Researcher: The binder covers a patch of loops, with neighbouring helix and strand residues, on the ribosome-associated translation inhibitor RaiA from Muribaculaceae.

The target sequence is MEVKIQAIHFDIADKLVSFINKKAERLARHNVNISTVDVTLKVVKPETAMNKEALVKVAVPQQDDFVATKIADTFEEAIDLCLEAIERQLEKKKDRK

The starting minibinder, 63 residues long, is MTKEEREEKRKRRKKRIKRIKEKLRKKGKSDEEIKAIFMEAYRKHAGYDDEPAFAELEEVANQ

Predicted structure:
Amino acid sequence: MEVKIQAIHFDIADKLVSFINKKAERLARHNVNISTVDVTLKVVKPETAMNKEALVKVAVPQQDDFVATKIADTFEEAIDLCLEAIERQLEKKKDRK
Amino acid sequence: MTKEEREEKRKRRKKRIKRIKEKLRKKGKSDEEIKAIFMEAYRKHAGYDDEPAFAELEEVANQ
């Protein structure tokens, strides 16, 4: 499994990279077919609250990508919301089989 | 972090942003200038914790 992280127009802190890697590894432990977790982060509407956007794309072989985009006050919260949404999508695919 | 803690942090963050914007407007900054000032602070201070960015913004607003 590969984790790709892109921070748009800012330098991502090591602590945030570690947070993302840890969350992606947890996701992969519960969903054995994941090949890639792609995380894109950017600041939106910089002069407002709720200005941290995360876009998370999860690739599973032979399936369309699972995608979520969330905005929150922090990148950690936005990423957690994305992963929660993606886990629900993954569970729906399991239940149909 | 609990739901109540998250809501309280959101309130404090919103008020802090509002105060900074008000001070910048009193100094004659346009909405576009304020937007650019905030973006530059976030660009300079990594996106894990906004405290360094807010400290800079407050410093700029108080000049």

Modeller: All structures and binding effects here are computed predictions, so experiments might show something different.

Researcher: What does the first trial, R13H+D50Y, do to the binder?

Modeller: Predicted binding is weaker, so the starting design remains the current lead. Binder Arg13 hydrogen-bonds to target Asn51 and forms a salt bridge with target Asp73, while binder Asp50 pairs with target Lys52. The variant has no reliable pose, but losing both charge pairs is a plausible cause.

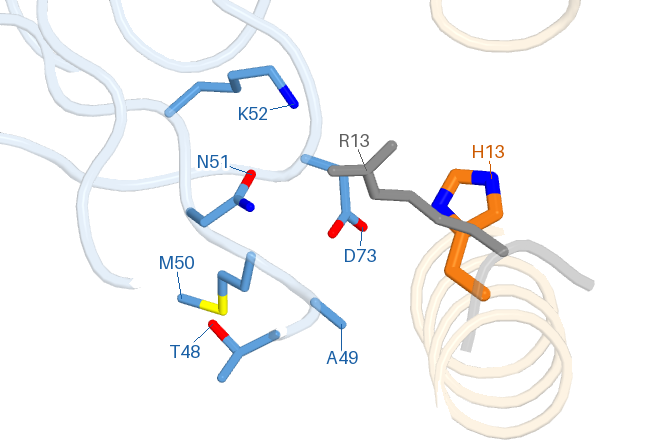
R13H is shown near target Asn51, Lys52 and Asp73, with the old side chain gray, the new one orange and target residues blue. Throughout, dashed lines are the polar contacts of just the one model drawn; the text follows the consensus of the predictions, so the two can differ.

Researcher: What about I17K+R43M?

Modeller: That pair is expected to hurt badly. Binder Ile17 rests on target Thr48 and Ala49, and binder Arg43 only grazes the target's His9 loop. The new contacts are uncertain, though lysine may put a charge where a nonpolar side chain fits better.

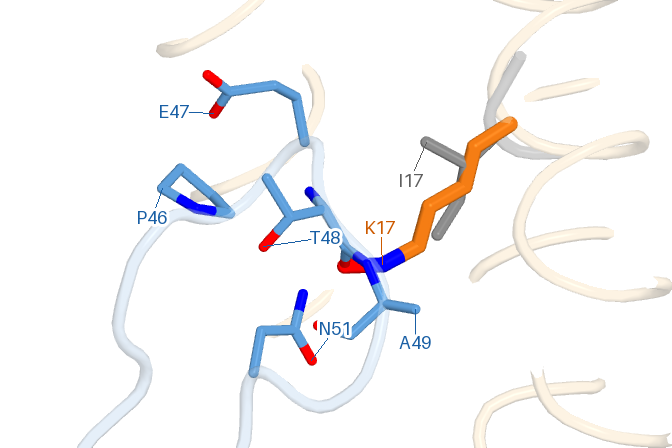
I17K is shown beside target Thr48 and Ala49.

Researcher: And R10N+K35H?

Modeller: Predicted binding is much weaker. Binder Arg10 forms salt bridges with target Asp73 and Glu77, and binder Lys35 lies against target Glu47. No dependable pose emerges, but shorter, largely neutral side chains probably suit these acidic residues less well.

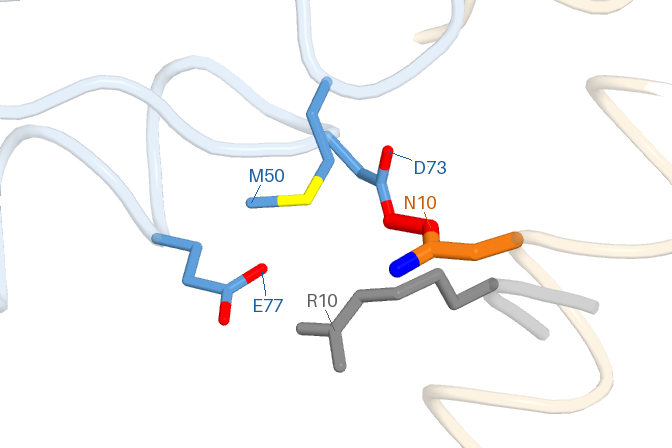
R10N appears with target Asp73 and Glu77.

Researcher: How does I34Y+A46P fare?

Modeller: It is expected to hurt. Binder Ile34 just brushes target Glu47, as binder Ala46 does target Asp11 and Ala13. Such light contacts explain little, and the variant cannot be placed with confidence. Proline might restrict the binder's loop.

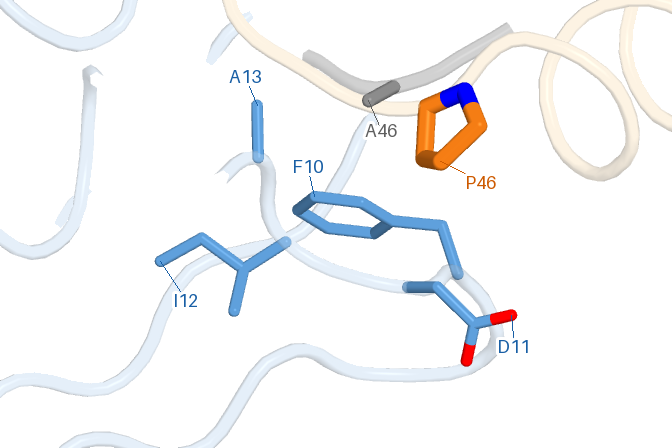
A46P is drawn beside the target loop from Phe10 to Ala13.

Researcher: What happens with M39T+Y42I?

Modeller: Binding is predicted to be weaker. Binder Met39 and Tyr42, on the second helix, both cover target Val43 and Pro46, and the tyrosine hydrogen-bonds to target Asn51. The new pose is uncertain, but isoleucine cannot make that bond, and both replacements have less reach.

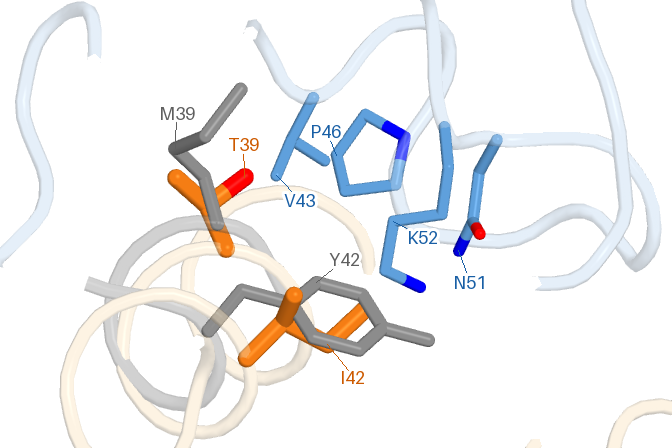
Y42I and M39T are shown with target Val43, Pro46 and Asn51.

Researcher: And M39A alone?

Modeller: Predicted binding is essentially unchanged, and the substitution is not kept. Alanine still touches target Pro46 but loses target Val43. Methionine's length seems dispensable, which hints that Y42I is the greater problem in the previous trial.

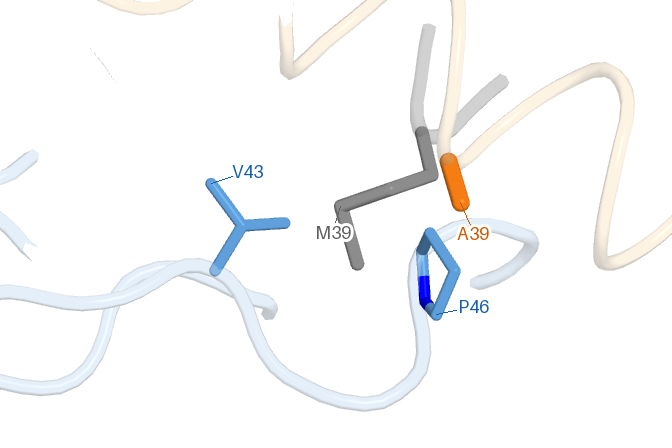
M39A is shown against target Val43 and Pro46.

Researcher: What does K9F+E40K do?

Modeller: It is expected to help, and this variant becomes the current lead. Binder Lys9 has no lasting contact, whereas phenylalanine lies against target Asp73 and Thr74. Binder Arg43 also settles onto target His9. Binder position 40 makes no steady contact either way, so the ring's added packing is a likely explanation, though the substitutions are not separated.

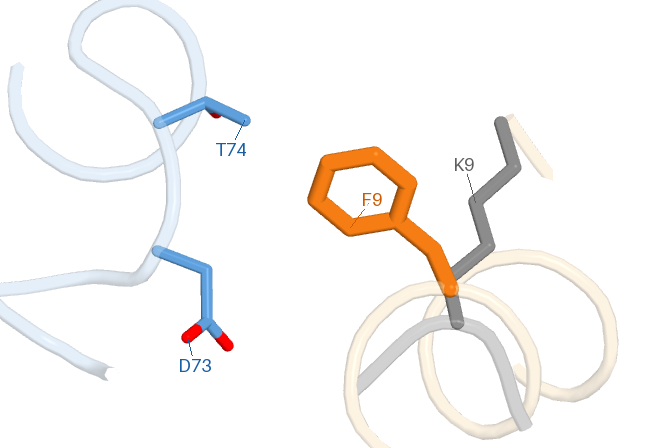
K9F appears next to target Asp73 and Thr74.

Researcher: What follows from A46L?

Modeller: Predicted binding is stronger, so leucine joins the current lead. Where alanine only skims target Asp11, binder Leu46 reaches target Phe10, Lys52 and Phe75, probably burying nonpolar surface against the two rings. Elsewhere, binder Lys14 gains contact with target Ala49, while binder Arg13 and Met39 lose packing against target Asp73 and Val43, respectively.

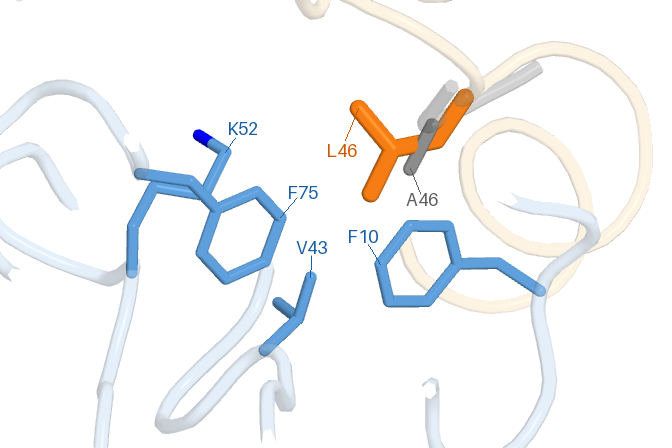
A46L is shown among target Phe10, Lys52 and Phe75.

Researcher: How about K21R+G47S?

Modeller: Predicted binding is much stronger, and both are carried forward. Binder Arg21 lies against target Glu47, as the lysine does. Binder Ser47 keeps glycine's backbone hydrogen bond to target Ala13 and adds packing there. Binder Arg13 regains its packing on target Asp73, and binder Lys35 reaches target Pro46. Serine may steady the loop, but either substitution could contribute.

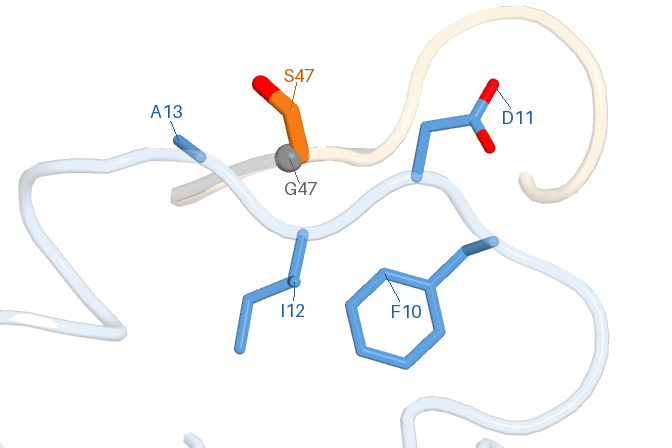
G47S is drawn alongside target Asp11, Ile12 and Ala13.

Researcher: And I17W+S47R?

Modeller: These are expected to hurt greatly. Binder Trp17 keeps isoleucine's contacts, adds target Glu47 and Asn51, and hydrogen-bonds to the backbone of target Pro46. Binder Arg47 keeps the backbone bond but trades packing on target Ala13 for packing and a salt bridge with target Asp11. Meanwhile, binder Lys14 loses target Ala49 and binder Leu46 loses target Lys52. The contacts do not readily explain so large a drop, though the added bulk may strain the fit.

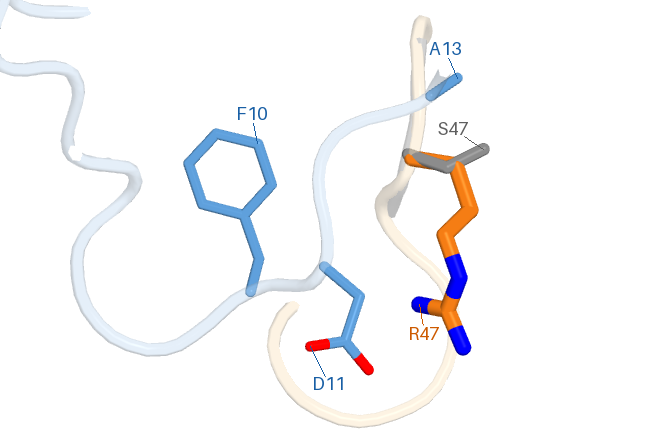
S47R is shown near target Asp11 and Ala13.

Researcher: What comes of F9Y+R21Q?

Modeller: Weaker binding is predicted. Binder Tyr9 covers target Asp73 and Thr74 as phenylalanine does, while binder Gln21 replaces packing on target Glu47 with a hydrogen bond to its backbone. Losing a positive charge beside that glutamate may matter, as may the added hydroxyl.

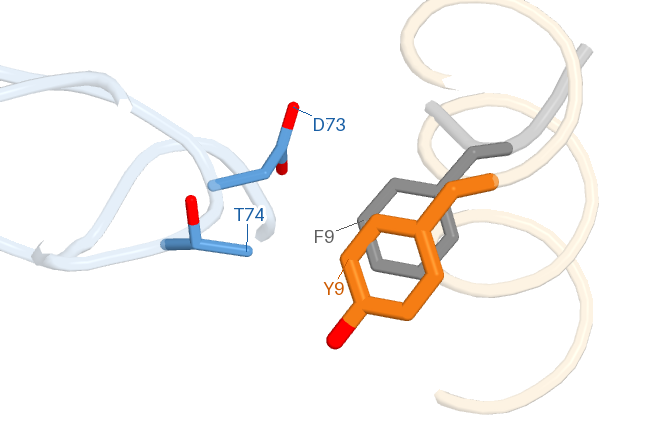
F9Y is shown against target Asp73 and Thr74.

Researcher: What about R10Y+Y42F?

Modeller: Predicted binding is far weaker. In the current lead, binder Arg10 leans on target Asp73, and binder Tyr42 still bonds to target Asn51. The variant has no trustworthy pose, but it lacks both the arginine's charge and the hydroxyl for that bond, and either loss could be costly.

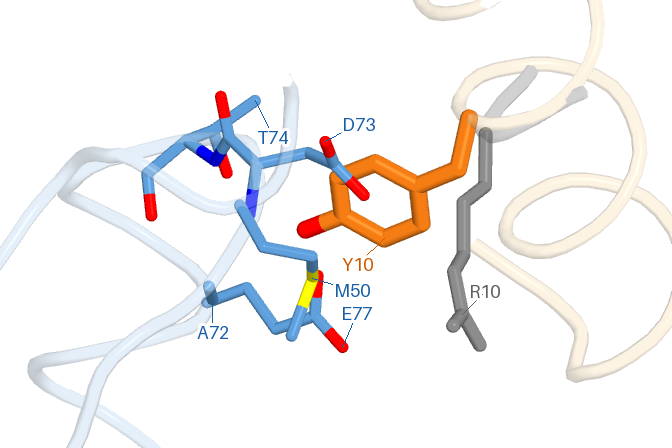
R10Y is overlaid on the earlier design's pose, near target Asp73 and Glu77.

Researcher: How does F38N+L46I turn out?

Modeller: It is expected to hurt severely. Binder Phe38 covers target Pro46 and Glu47, and binder Leu46 sits against target Phe10, Lys52 and Phe75. With no reliable new pose, I can only infer that asparagine offers too little nonpolar surface, or that isoleucine branches too near the backbone to fit.

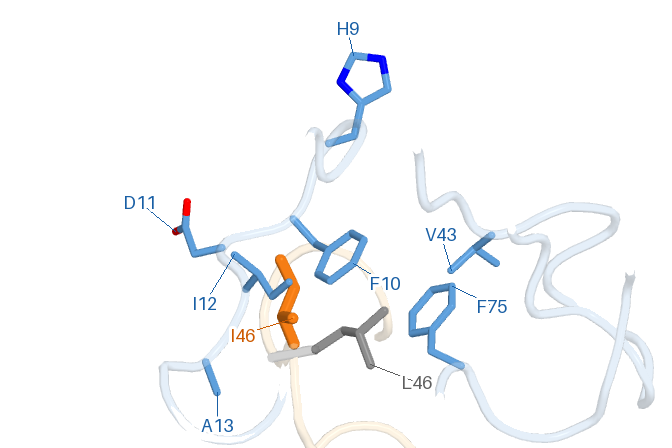
L46I is laid onto the earlier design's pose, beside target Phe10 and Phe75.

Researcher: And K35E+S47G?

Modeller: Binding is predicted to be much weaker. Binder Glu35 still touches target Pro46 and Glu47, but now brings two negative charges together. Binder Gly47 retains the backbone bond to target Ala13 and loses serine's packing. Repulsion and a looser loop could both contribute.

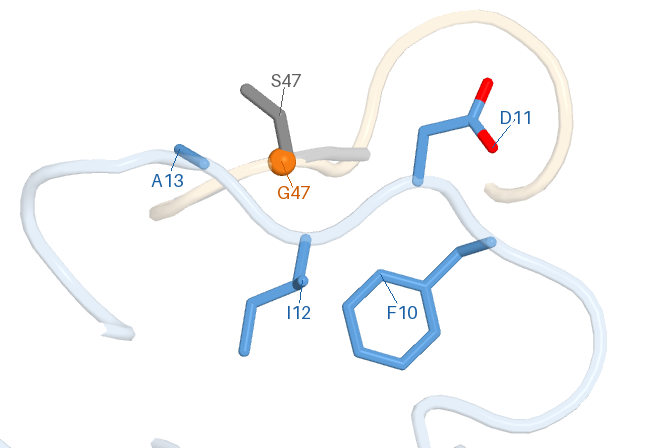
S47G appears beside the target loop from Phe10 to Ala13.

Researcher: What does R13L+Y48Q do?

Modeller: The pair is expected to hurt a great deal. Leucine cannot reproduce binder Arg13's polar bonds to target Asn51 and Asp73. Binder Tyr48 lies across target Lys15, Leu16 and Glu76 and hydrogen-bonds to that glutamate. Glutamine probably covers this patch poorly, although the variant's placement is unresolved.

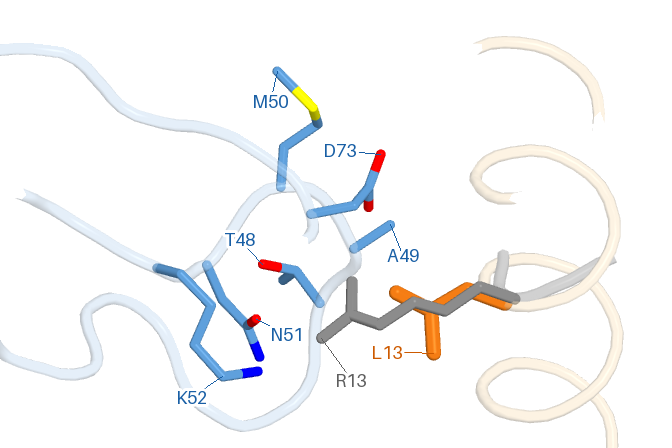
R13L is superimposed on the earlier design's pose, near target Asn51, Lys52 and Asp73.

Researcher: What happens with R43N+L46G?

Modeller: Much weaker binding is predicted. Binder Asn43 still meets target His9, but binder Gly46 gives up leucine's packing and merely grazes target Phe10 and Asp11. Binder Ser47 loses its backbone bond to target Ala13, and binder Lys35 loses target Pro46, although binder Met39 regains target Val43. This fits the idea that leucine anchors the loop.

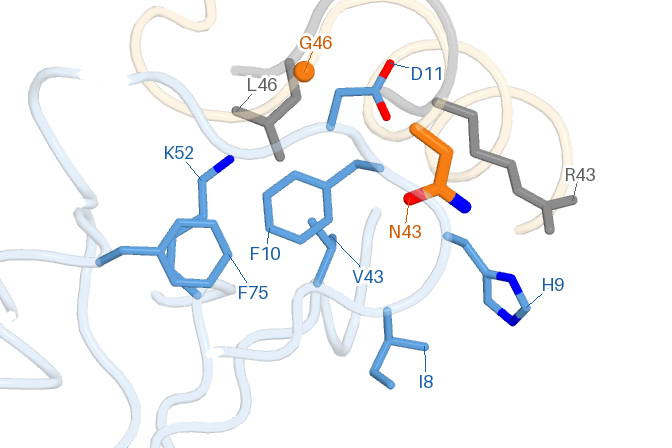
L46G and R43N are shown with target His9, Phe10, Asp11 and Phe75.

Researcher: How about I34D+F38Y?

Modeller: Predicted binding is far weaker. Binder Ile34 sits at the edge of target Glu47, and binder Phe38 rests on target Pro46 and Glu47. The variant's pose is uncertain, but aspartate could repel the glutamate, and tyrosine's hydroxyl may be hard to accommodate.

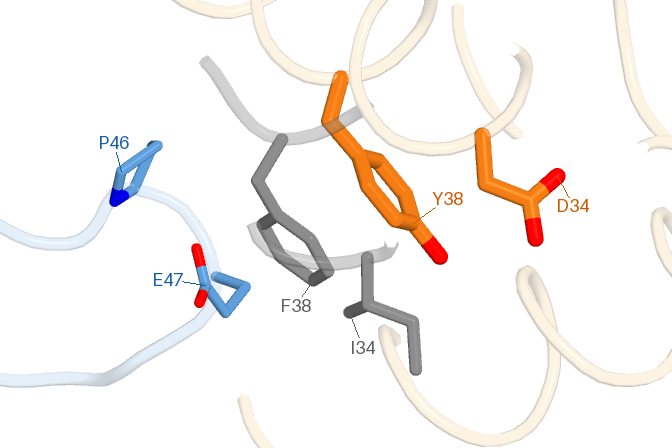
F38Y and I34D are drawn with target Pro46 and Glu47.

Researcher: And M39A+V60I?

Modeller: Together they are expected to help, and both enter the current lead. Binder Ala39 keeps methionine's contact with target Pro46, binder position 60 has no steady target contact before or after, and binder Leu46 loses target Lys52. These contacts do not explain the gain. M39A alone is neutral in the starting design, so an effect of isoleucine within the binder's third helix is possible but unproven.

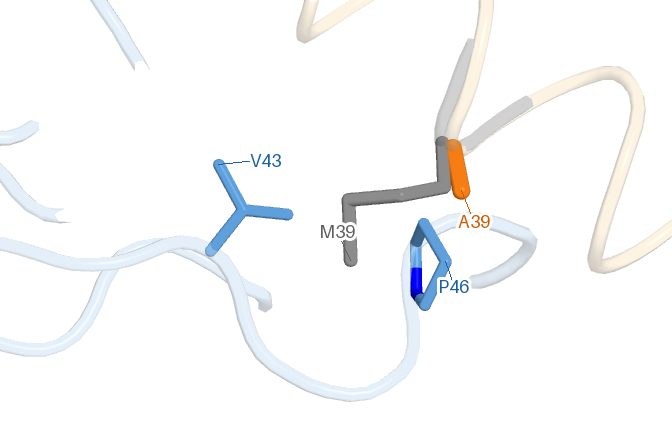
M39A appears beside target Val43 and Pro46.

Researcher: What comes of I17T+R43K?

Modeller: It is expected to hurt substantially. Binder Ile17 rests on target Thr48 and Ala49, while binder Arg43 now both touches and hydrogen-bonds to target His9. No firm pose emerges, but threonine offers less nonpolar surface, and lysine may not match arginine's bonding geometry.

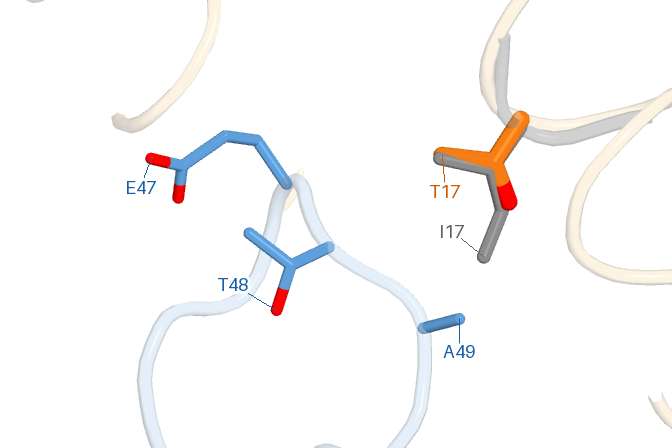
I17T is placed on the earlier design's pose, next to target Thr48 and Ala49.

Researcher: Which design is best overall?

Modeller: The one carrying K9F+K21R+M39A+E40K+A46L+G47S+V60I, which has a confidently modelled interface and much stronger predicted binding than the start.

Its sequence is MTKEEREEFRKRRKKRIKRIREKLRKKGKSDEEIKAIFAKAYRKHLSYDDEPAFAELEEIANQ

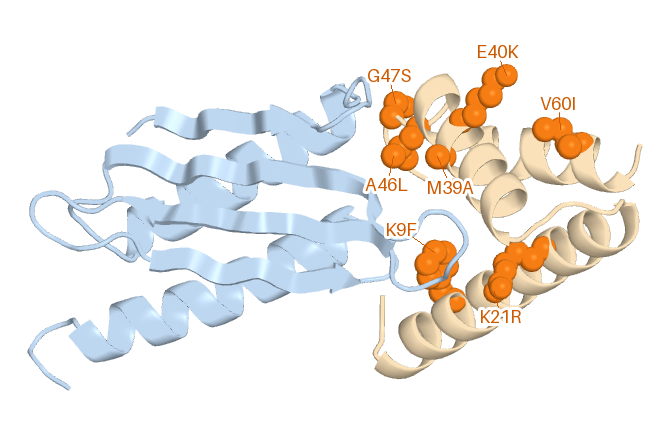
The final complex shows the target in pale blue and the binder in pale orange, with side chains that differ from the start as orange spheres.

Researcher: So what does this target want from a binder?

Modeller: The predictions favor positive side chains near its acidic residues: binder Arg6, Arg10 and Arg13 around target Asp73 and Glu77, and binder Arg21 and Lys35 beside target Glu47. Binder Asp50 supplies the opposite charge for target Lys52.

They also favor nonpolar packing, with binder Phe9 on target Asp73 and Thr74, and binder Ile17, Phe38 and Tyr42 around the target loop from Pro46 to Ala49. That tyrosine also bonds to target Asn51, while alanine suffices at binder position 39. Further along, binder Arg43 meets target His9, binder Leu46 fits against target Phe10 and Phe75, binder Ser47 holds target Ala13, and binder Tyr48 covers target Lys15, Leu16 and Glu76. Of these, only the leucine's predicted benefit is isolated by a single substitution.

The warnings come from paired substitutions, so they are less certain. The predictions favor keeping acidic side chains away from target Glu47, avoiding glycine at binder positions 46 and 47, and preserving the aromatic contacts and charge pairs. They give no support to enlarging binder positions 17 and 47 together simply to add contacts.